The target is a YcfA family protein from the Terrabacteria group.

Target sequence: MALKSHKIVKLLKQNGFVEKSQNGSHLKMYNPETNVTLPVPIHNDKELEHGIESKILKQAGIKQS

Starting antibody Fv, each chain numbered sequentially: VH: EVQLLESGGGLVQPGGSLRLTCATSGFTDEFYVLSWVRQAPGKGLEWVSSYVEYNGKTYYADSVKGRFTISRDNSKSTLSLHMNSLRAEDSALYFCAKDYIDPEDEDSRYSWGQGTLVTVSS VL: DIQMTQSPSTLSASVGDRVTITCRASQSIVNQLAWYQQKPGKAPKLLIYTADYLQSGVPSRFSGSGSGTEFTLTISSLQPDDFATYYCQHHYRRPWTFGQGTKVEIK

Backbone model:
């Protein structure tokens, strides 16, 4: 079973984000270069919905195909 | 509530020095950037310098590199801009600004001070 | 450094007009672009961040679009309160440079 939230966090780290804080179901990620903070859902028993993944990538400024 | 208050502007001769101070309050974390932005009379906005709170990195516009120094003193809740070797083209209203973008925070906003005027005249 | 070029420098329009302002980056900034409104004697006000996200409290007649090097700010129906100067600024990499500004005036 793929853990999509973990893949998204890894991708965000590869794009300059660091972990800011965690409040149970969400991990906040921060990019000091762009000054953007965004929440990533974690601790779900399920993969992220495709729409949530796409929104996170857009907010992160990661180019999508 | 985030508040930013600039001070230290004034009249100075070319080649002189000034220290601008921005009193900061209402800050609850370290995930923001503090910037100095200036605006000459009747002109557009010009970014001058930034301090990244998270990692302490500083950045300067090419026009001020080597002459201006930004610093942050969290124990006194101040951001400073030390300006040396001032020139006529440095005359402007200087704003202190907090940049903060978090879509989960309904109070996310850019906060700007009122500005402090620097006049460099011969 | 990334240069930001706005067009037009001045725009005359009437209340109710659709207004479009363009900002061009000298290299790709992906979508890391903000729009500000400034009225005389006031500090700038953030309107749009990350190209097309509307800041809280900004009227829905404002919208942003674009990616890469070409971006637009649109006011769908100009109101009296919208006569001001508009600036773009990228937040991709330091330095976060501003465009030269676009003044929107009453026709």
């Amino acid at each position: 079973m793929a853990l999509k939230s973990h893949k998204i966090v890894k991708l965000l780290k590869q794009n300059g984000f660091v972990e800011k804080s965690q409040n149970g179901s969400h991990l906040k990620m921060y990019n000091p270069e762009t000054n953007v903070t965004l929440p990533v859902p974690i601790h779900n028993d399920k993969e992220l919905e495709h729409g949530i993944e796409s929104k996170i990538l857009k907010q992160a400024g990661i180019k999508q195909s | 509530e985030v508040q930013l208050l600039e001070s230290g502007g004034g009249l100075v001769q070319p080649g002189g020095s000034l220290r601008l101070t921005c009193a900061t309050s209402g800050f609850t974390d370290e995930f923001y950037v503090l910037s100095w932005v200036r605006q000459a009379p009747g002109k557009g906005l010009e970014w001058v310098s930034s301090y990244v709170e998270y990692n302490g990195k500083t950045y300067y516009a090419d026009s001020v590199k080597g002459r201006f120094t930004i610093s942050r003193d969290n124990s006194k809740s101040t951001l400073s801009l030390h300006m040396n070797s001032l020139r006529a083209e440095d005359s402007a209203l200087y704003f202190c600004a907090k940049d903060y973008i978090d879509p989960e925070d309904e109070d996310s906003r850019y906060s700007w001070g009122q500005g402090t005027l620097v006049t460099v005249s011969s | 450094d990334i240069q930001m070029t706005q067009s037009p420098s001045t725009l005359s329009a009437s209340v109710g007009d659709r207004v479009t302002i363009t900002c061009r980056a000298s290299q790709s900034i992906v979508n890391q672009l903000a729009w500000y409104q400034q009225k005389p004697g006031k500090a700038p006000k953030l309107l749009i961040y990350t190209a097309d996200y509307l800041q809280s409290g900004v009227p829905s007649r404002f919208s942003g679009s674009g990616s890469g090097t070409e971006f637009t700010l649109t006011i769908s129906s100009l109101q009296p309160d919208d006569f001001a100067t508009y600036y773009c600024q990228h937040h991709y990499r330091r330095p976060w440079t501003f465009g030269q500004g676009t003044k929107v005036e009453i026709k």

All structures and mutation effects here are computed predictions, not measurements.

## Round 1: heavy-chain Y59K, light-chain Y92Q

Both tyrosines are peripheral: heavy-chain Tyr59 (CDR-H2) grazes target Glu33, and light-chain Tyr92 (CDR-L3) brushes target Glu33 and Thr34. The pair is expected to leave affinity about unchanged. The lysine finds no lasting partner despite the nearby acid, and the glutamine stays marginal. The starting design remains the current lead.

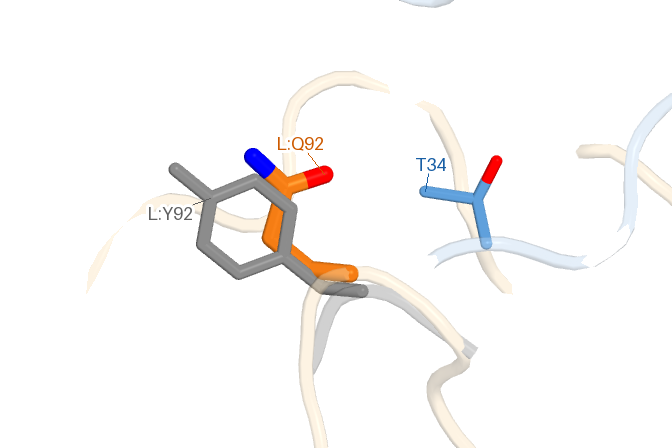
Light-chain Y92Q beside target Thr34, with the old side chain gray, the new one orange and the target blue. The close-ups each come from a single predicted structure, whose polar contacts are dashed; a bond that most other predictions lack is treated as absent in the text.

## Round 2: heavy-chain F31N/Y54L

Heavy-chain Phe31 (CDR-H1) rests against target Lys20 and Tyr30, while heavy-chain Tyr54 (CDR-H2) covers target Val18, Tyr30 and Pro32. Replacing both is expected to reduce affinity. No reliable binding arrangement emerges, possibly because the smaller side chains cannot cover this largely nonpolar patch.

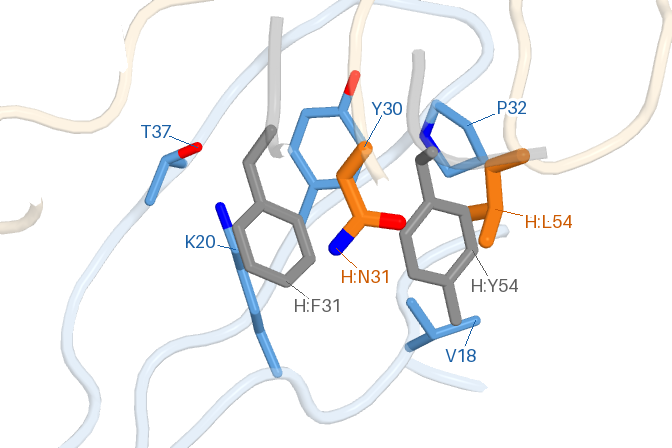
Heavy-chain F31N/Y54L with target Val18, Lys20, Tyr30 and Pro32.

## Round 3: heavy-chain Y32L, light-chain R94N

Heavy-chain Tyr32 (CDR-H1) lightly contacts target Tyr30 and Asn35, and light-chain Arg94 (CDR-L3) hydrogen-bonds to the target backbone at Pro32 and Glu33. Reduced affinity is expected, so neither mutation is kept. The variant's placement is too uncertain to show which one matters.

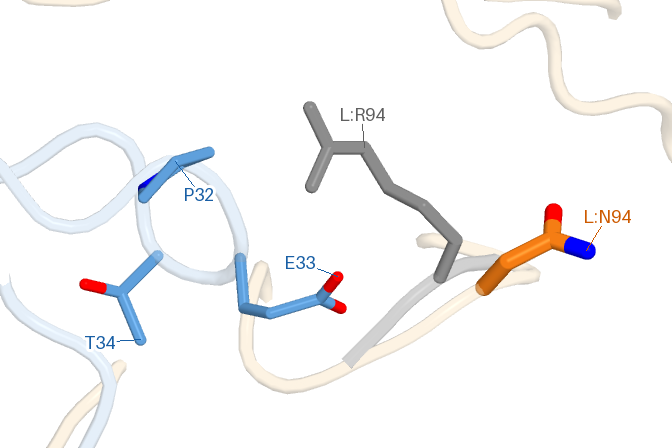
Light-chain R94N, overlaid on the earlier pose, near target Pro32, Glu33 and Thr34.

## Round 4: heavy-chain F31L/Y100P

Heavy-chain Phe31 lies on target Lys20 and Tyr30, whereas heavy-chain Tyr100 (CDR-H3) only skims target Lys20 and Asn35. This combination is expected to reduce affinity, and it yields no dependable complex. Losing the ring at position 31 could weaken packing, or proline could distort CDR-H3.

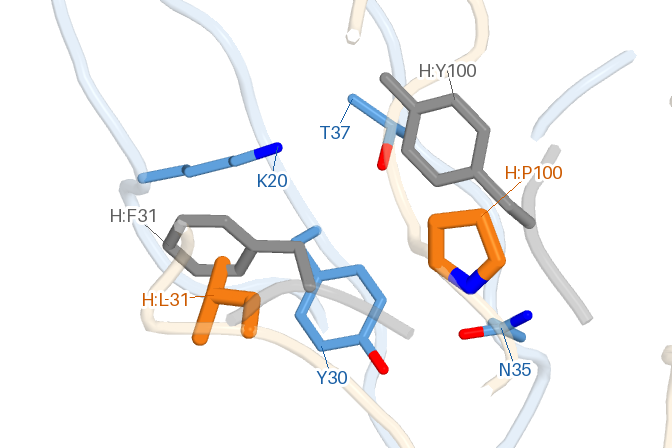
Heavy-chain F31L/Y100P with target Lys20, Tyr30, Asn35 and Thr37.

## Round 5: heavy-chain Y54W

Only heavy-chain Tyr54 changes, on the target patch of Val18, Tyr30 and Pro32. Tryptophan is expected to reduce affinity. The antibody no longer docks convincingly, which suggests that aromatic character is not enough and that tyrosine's size or hydroxyl matters.

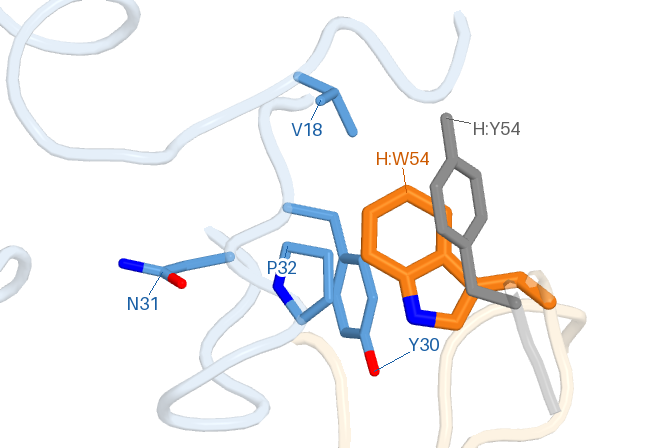
Heavy-chain Y54W, overlaid on the earlier pose, with target Val18, Tyr30, Asn31 and Pro32.

## Round 6: light-chain Y92M

Light-chain Tyr92 sits at the fringe of target Glu33 and Thr34. With methionine, expected affinity is essentially the same. The new side chain is equally detached, which probably explains the tolerance, although light-chain Val30 picks up target Lys63. The starting design is still the current lead.

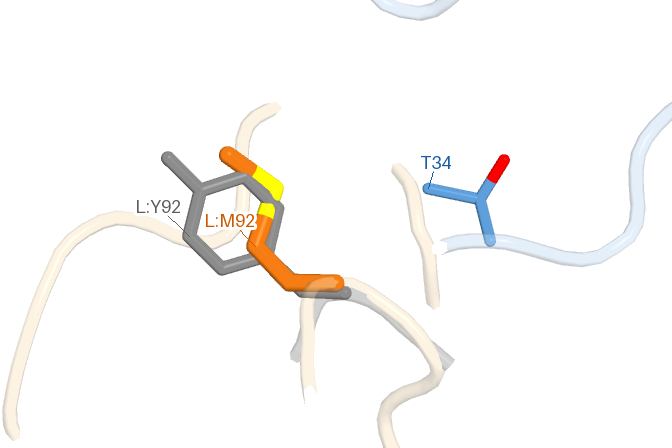
Light-chain Y92M beside target Thr34.

## Round 7: heavy-chain I101N

Heavy-chain Ile101 (CDR-H3) hydrogen-bonds to target Thr37, backbone to backbone. The mutation is expected to enhance affinity and gives a new current lead.

Asparagine preserves that bond and also packs against target Val36. Elsewhere, heavy-chain Tyr59 gains a hydrogen bond to target Glu33, while light-chain Trp96 leaves target Asn35. Removing isoleucine's β-branch may help the loop settle against the target strand.

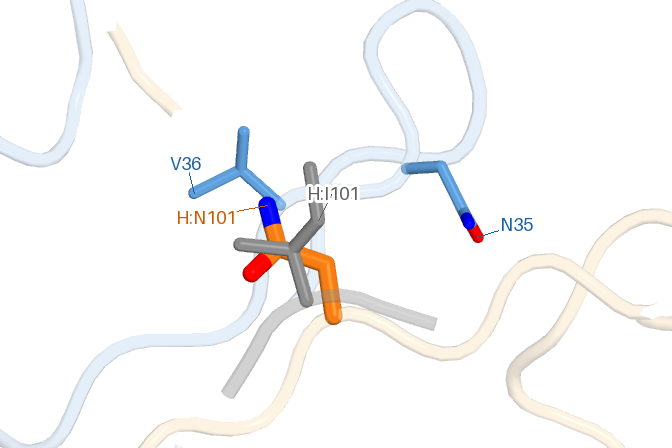
Heavy-chain I101N with target Asn35 and Val36.

## Round 8: heavy-chain D99H, light-chain Q32F

Heavy-chain Asp99 (CDR-H3) hydrogen-bonds to target Asn35 through backbone and side chain, and light-chain Gln32 (CDR-L1) touches target Thr34. Enhanced affinity is expected, and both mutations are carried forward.

Histidine keeps only the backbone bond. Phenylalanine spreads over target Thr34, Val36, Ala60 and Gly61, and light-chain Trp96 returns to target Asn35. A flat ring plausibly suits these small, mostly nonpolar residues, though histidine may also contribute.

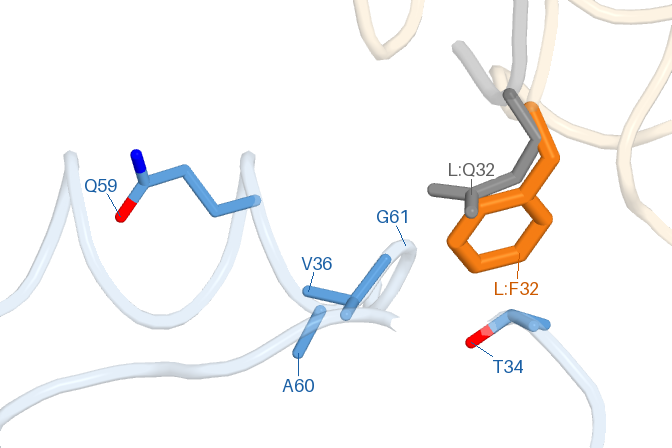
Light-chain Q32F with target Thr34, Val36, Ala60 and Gly61.

## Round 9: heavy-chain V33I, light-chain H91T

Heavy-chain Val33 (CDR-H1) leans on target Asn35, and light-chain His91 (CDR-L3) hydrogen-bonds to the backbone of target Thr34. Little change in affinity is expected, so the current lead stands.

Isoleucine maintains the packing, but threonine loses the hydrogen bond. New salt bridges, from heavy-chain Lys57 and Glu104 to target Glu33 and Lys28 respectively, may offset this and other CDR-L3 losses.

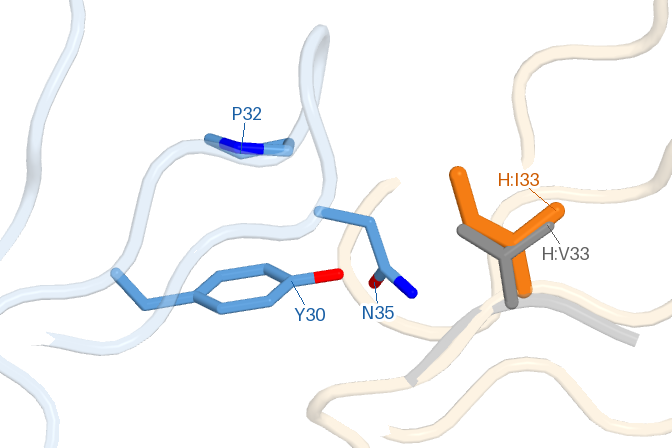
Heavy-chain V33I with target Tyr30, Pro32 and Asn35.

## Round 10: light-chain V30N/R94Q

Light-chain Val30 (CDR-L1) contacts target Gly61, and light-chain Arg94 bonds to the target backbone at Pro32 and Glu33. Together the mutations are expected to enhance affinity, and they join the current lead. Asparagine only grazes Gly61 and glutamine has no persistent partner, so the contacts do not explain the gain.

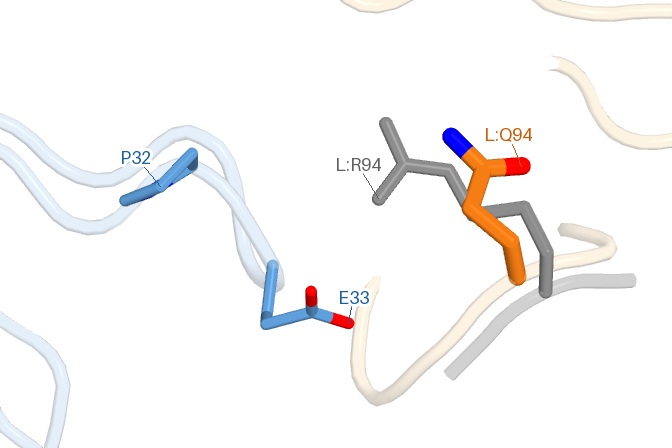
Light-chain R94Q near target Pro32 and Glu33.

## Round 11: heavy-chain F31Q/Y32I

Heavy-chain Phe31 still covers target Lys20 and Tyr30, and heavy-chain Tyr32 now makes a backbone hydrogen bond with that same tyrosine. The expected effect is reduced affinity.

Glutamine reaches the same partners, but isoleucine loses the bond, and heavy-chain Tyr100 and Asp102 release target Lys20. Heavy-chain Glu30 pairs with that lysine instead, apparently without compensating. The original aromatics may help organize this polar network.

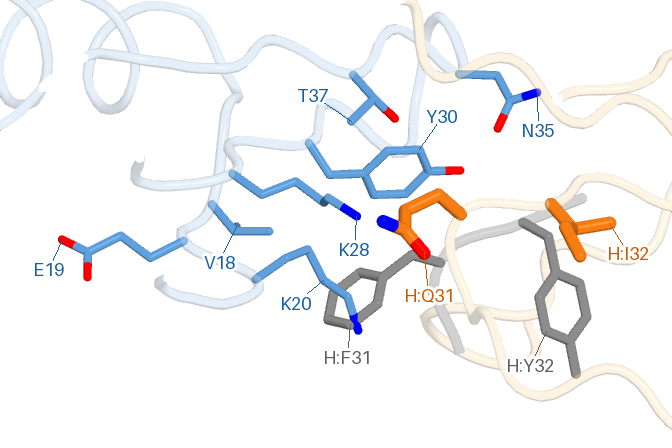
Heavy-chain F31Q/Y32I with target residues including Lys20, Lys28, Tyr30 and Asn35.

## Round 12: heavy-chain Y100P, light-chain F32Q

In the current lead, heavy-chain Tyr100 hydrogen-bonds to target Lys20, and light-chain Phe32 spans target Thr34, Val36, Ala60 and Gly61. Changing both is expected to reduce affinity.

Proline makes a backbone hydrogen bond to target Asn35, and glutamine bonds to the backbone of target Gln59. The ring's packing disappears, as do CDR-H3 contacts with target Lys20, His26 and Lys28. Either loss could be responsible.

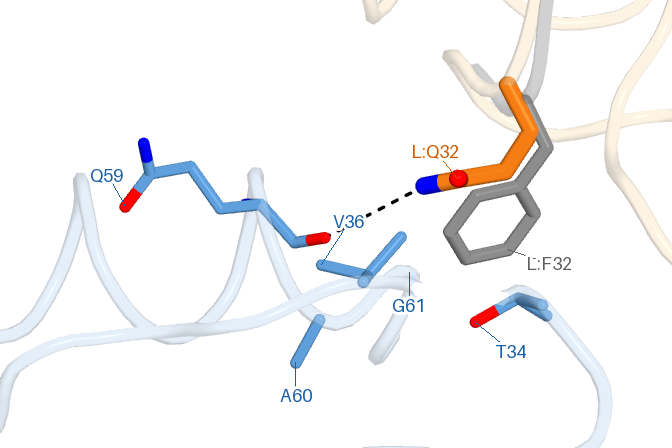
Light-chain F32Q with target Thr34, Val36, Gln59, Ala60 and Gly61.

## Round 13: heavy-chain P103L, light-chain Y92R

Heavy-chain Pro103 (CDR-H3) scarcely reaches target Thr37 and Pro39, and light-chain Tyr92 remains marginal to target Glu33 and Thr34. This variant is expected to enhance affinity and becomes the current lead.

Leucine nestles against target Val36 and Gln59 and hydrogen-bonds to target Thr37, backbone to backbone. Unlike proline, it has an amide hydrogen to donate. Arginine forms a salt bridge with target Glu33, which the neutral residues tried there cannot do. Both mutations plausibly help, but neither is tested alone.

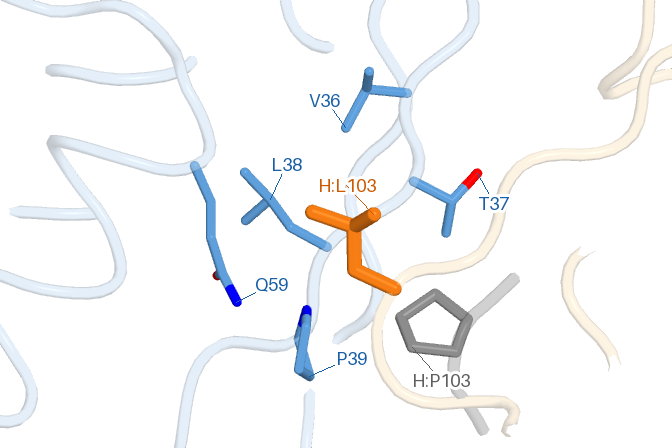
Heavy-chain P103L with target Val36, Thr37, Pro39 and Gln59.

## Round 14: heavy-chain Y100K, light-chain W96Y

Heavy-chain Tyr100 bonds to target Lys20, while light-chain Trp96 (CDR-L3) rests on target Asn35. These mutations are expected to reduce affinity and are dropped.

The new tyrosine keeps the packing and adds a bond to the backbone of target Glu33. The lysine merely brushes Asn35, and CDR-H3 loses contacts with target Lys20, His26 and Lys28. Positive charge may be unwelcome near these target lysines.

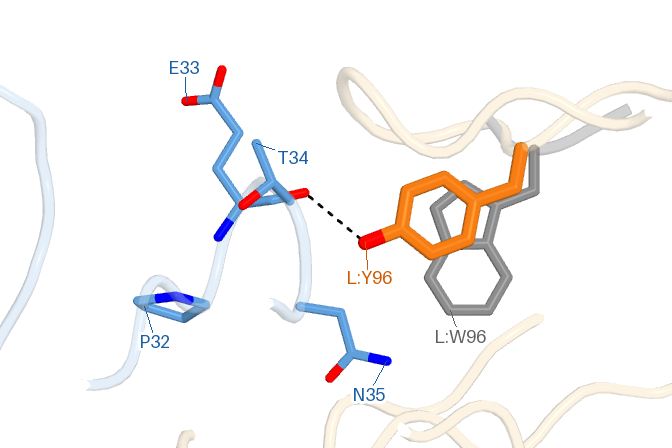
Light-chain W96Y with target Pro32, Glu33, Thr34 and Asn35.

## Round 15: heavy-chain D102G, light-chain R92G

Heavy-chain Asp102 (CDR-H3) salt-bridges target Lys20 and Lys28 and touches target Thr37. Light-chain Arg92 pairs with target Glu33. The glycines are expected to reduce affinity sharply.

Those salt bridges vanish, heavy-chain Tyr100 releases target Lys20, and heavy-chain Leu103 loses target Val36 and Thr37. New CDR-H1 and CDR-H2 contacts do not compensate. Lost charge pairing and added loop flexibility are both likely causes.

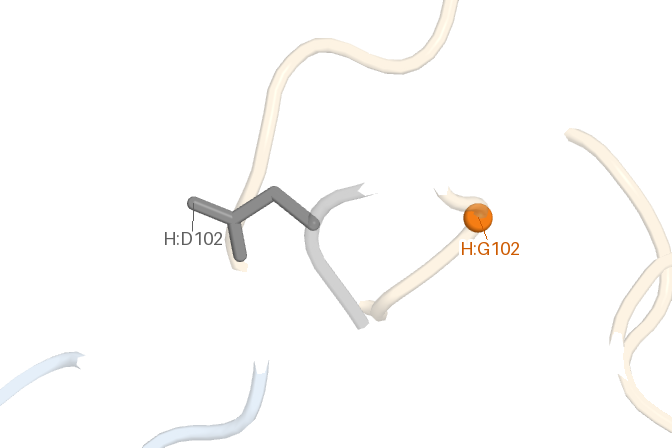
Heavy-chain D102G, with the old binder overlaid on the new pose and no target residue close enough to draw.

## What the predictions favor

The best design comes from round 13 and carries heavy-chain D99H/I101N/P103L and light-chain V30N/Q32F/Y92R/R94Q. Its interface is confidently modelled, and its expected affinity is greatly enhanced over the start.

Final sequence: VH: EVQLLESGGGLVQPGGSLRLTCATSGFTDEFYVLSWVRQAPGKGLEWVSSYVEYNGKTYYADSVKGRFTISRDNSKSTLSLHMNSLRAEDSALYFCAKHYNDLEDEDSRYSWGQGTLVTVSS VL: DIQMTQSPSTLSASVGDRVTITCRASQSINNFLAWYQQKPGKAPKLLIYTADYLQSGVPSRFSGSGSGTEFTLTISSLQPDDFATYYCQHHRRQPWTFGQGTKVEIK

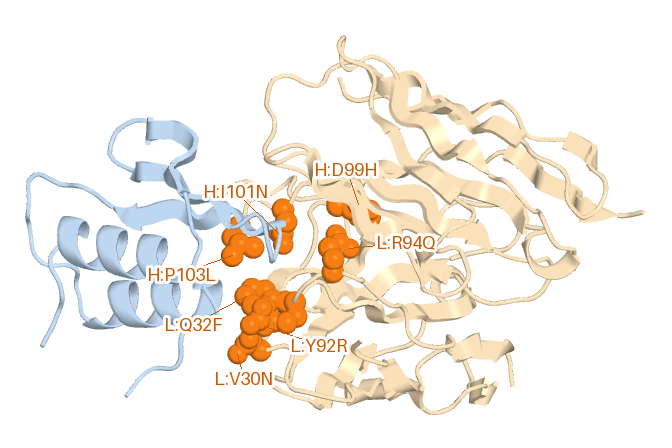
The final complex, with the target pale blue, the binder pale orange and side chains that differ from the start as orange spheres.

The predictions favor a CDR-H3 whose backbone bonds to the target strand from Asn35 to Thr37, using heavy-chain His99, Asn101 and Leu103, with the leucine adding nonpolar packing. They also favor complementary charges: acidic heavy-chain Asp29, Asp102 and Glu104 around target Lys20 and Lys28, and basic light-chain Arg92 opposite target Glu33.

Aromatic rings supply much of the rest. Heavy-chain Phe31 and Tyr54 cover the patch around target Tyr30, heavy-chain Tyr100 hydrogen-bonds to target Lys20, and light-chain Phe32 lies over target Thr34, Val36 and Gly61.

The changes to avoid are tryptophan at heavy-chain 54, loss of these rings or of heavy-chain Tyr32, proline or lysine at heavy-chain 100, and above all glycines at heavy-chain 102 and light-chain 92 together. Only the tryptophan is tested alone, so the other cautions are less certain position by position.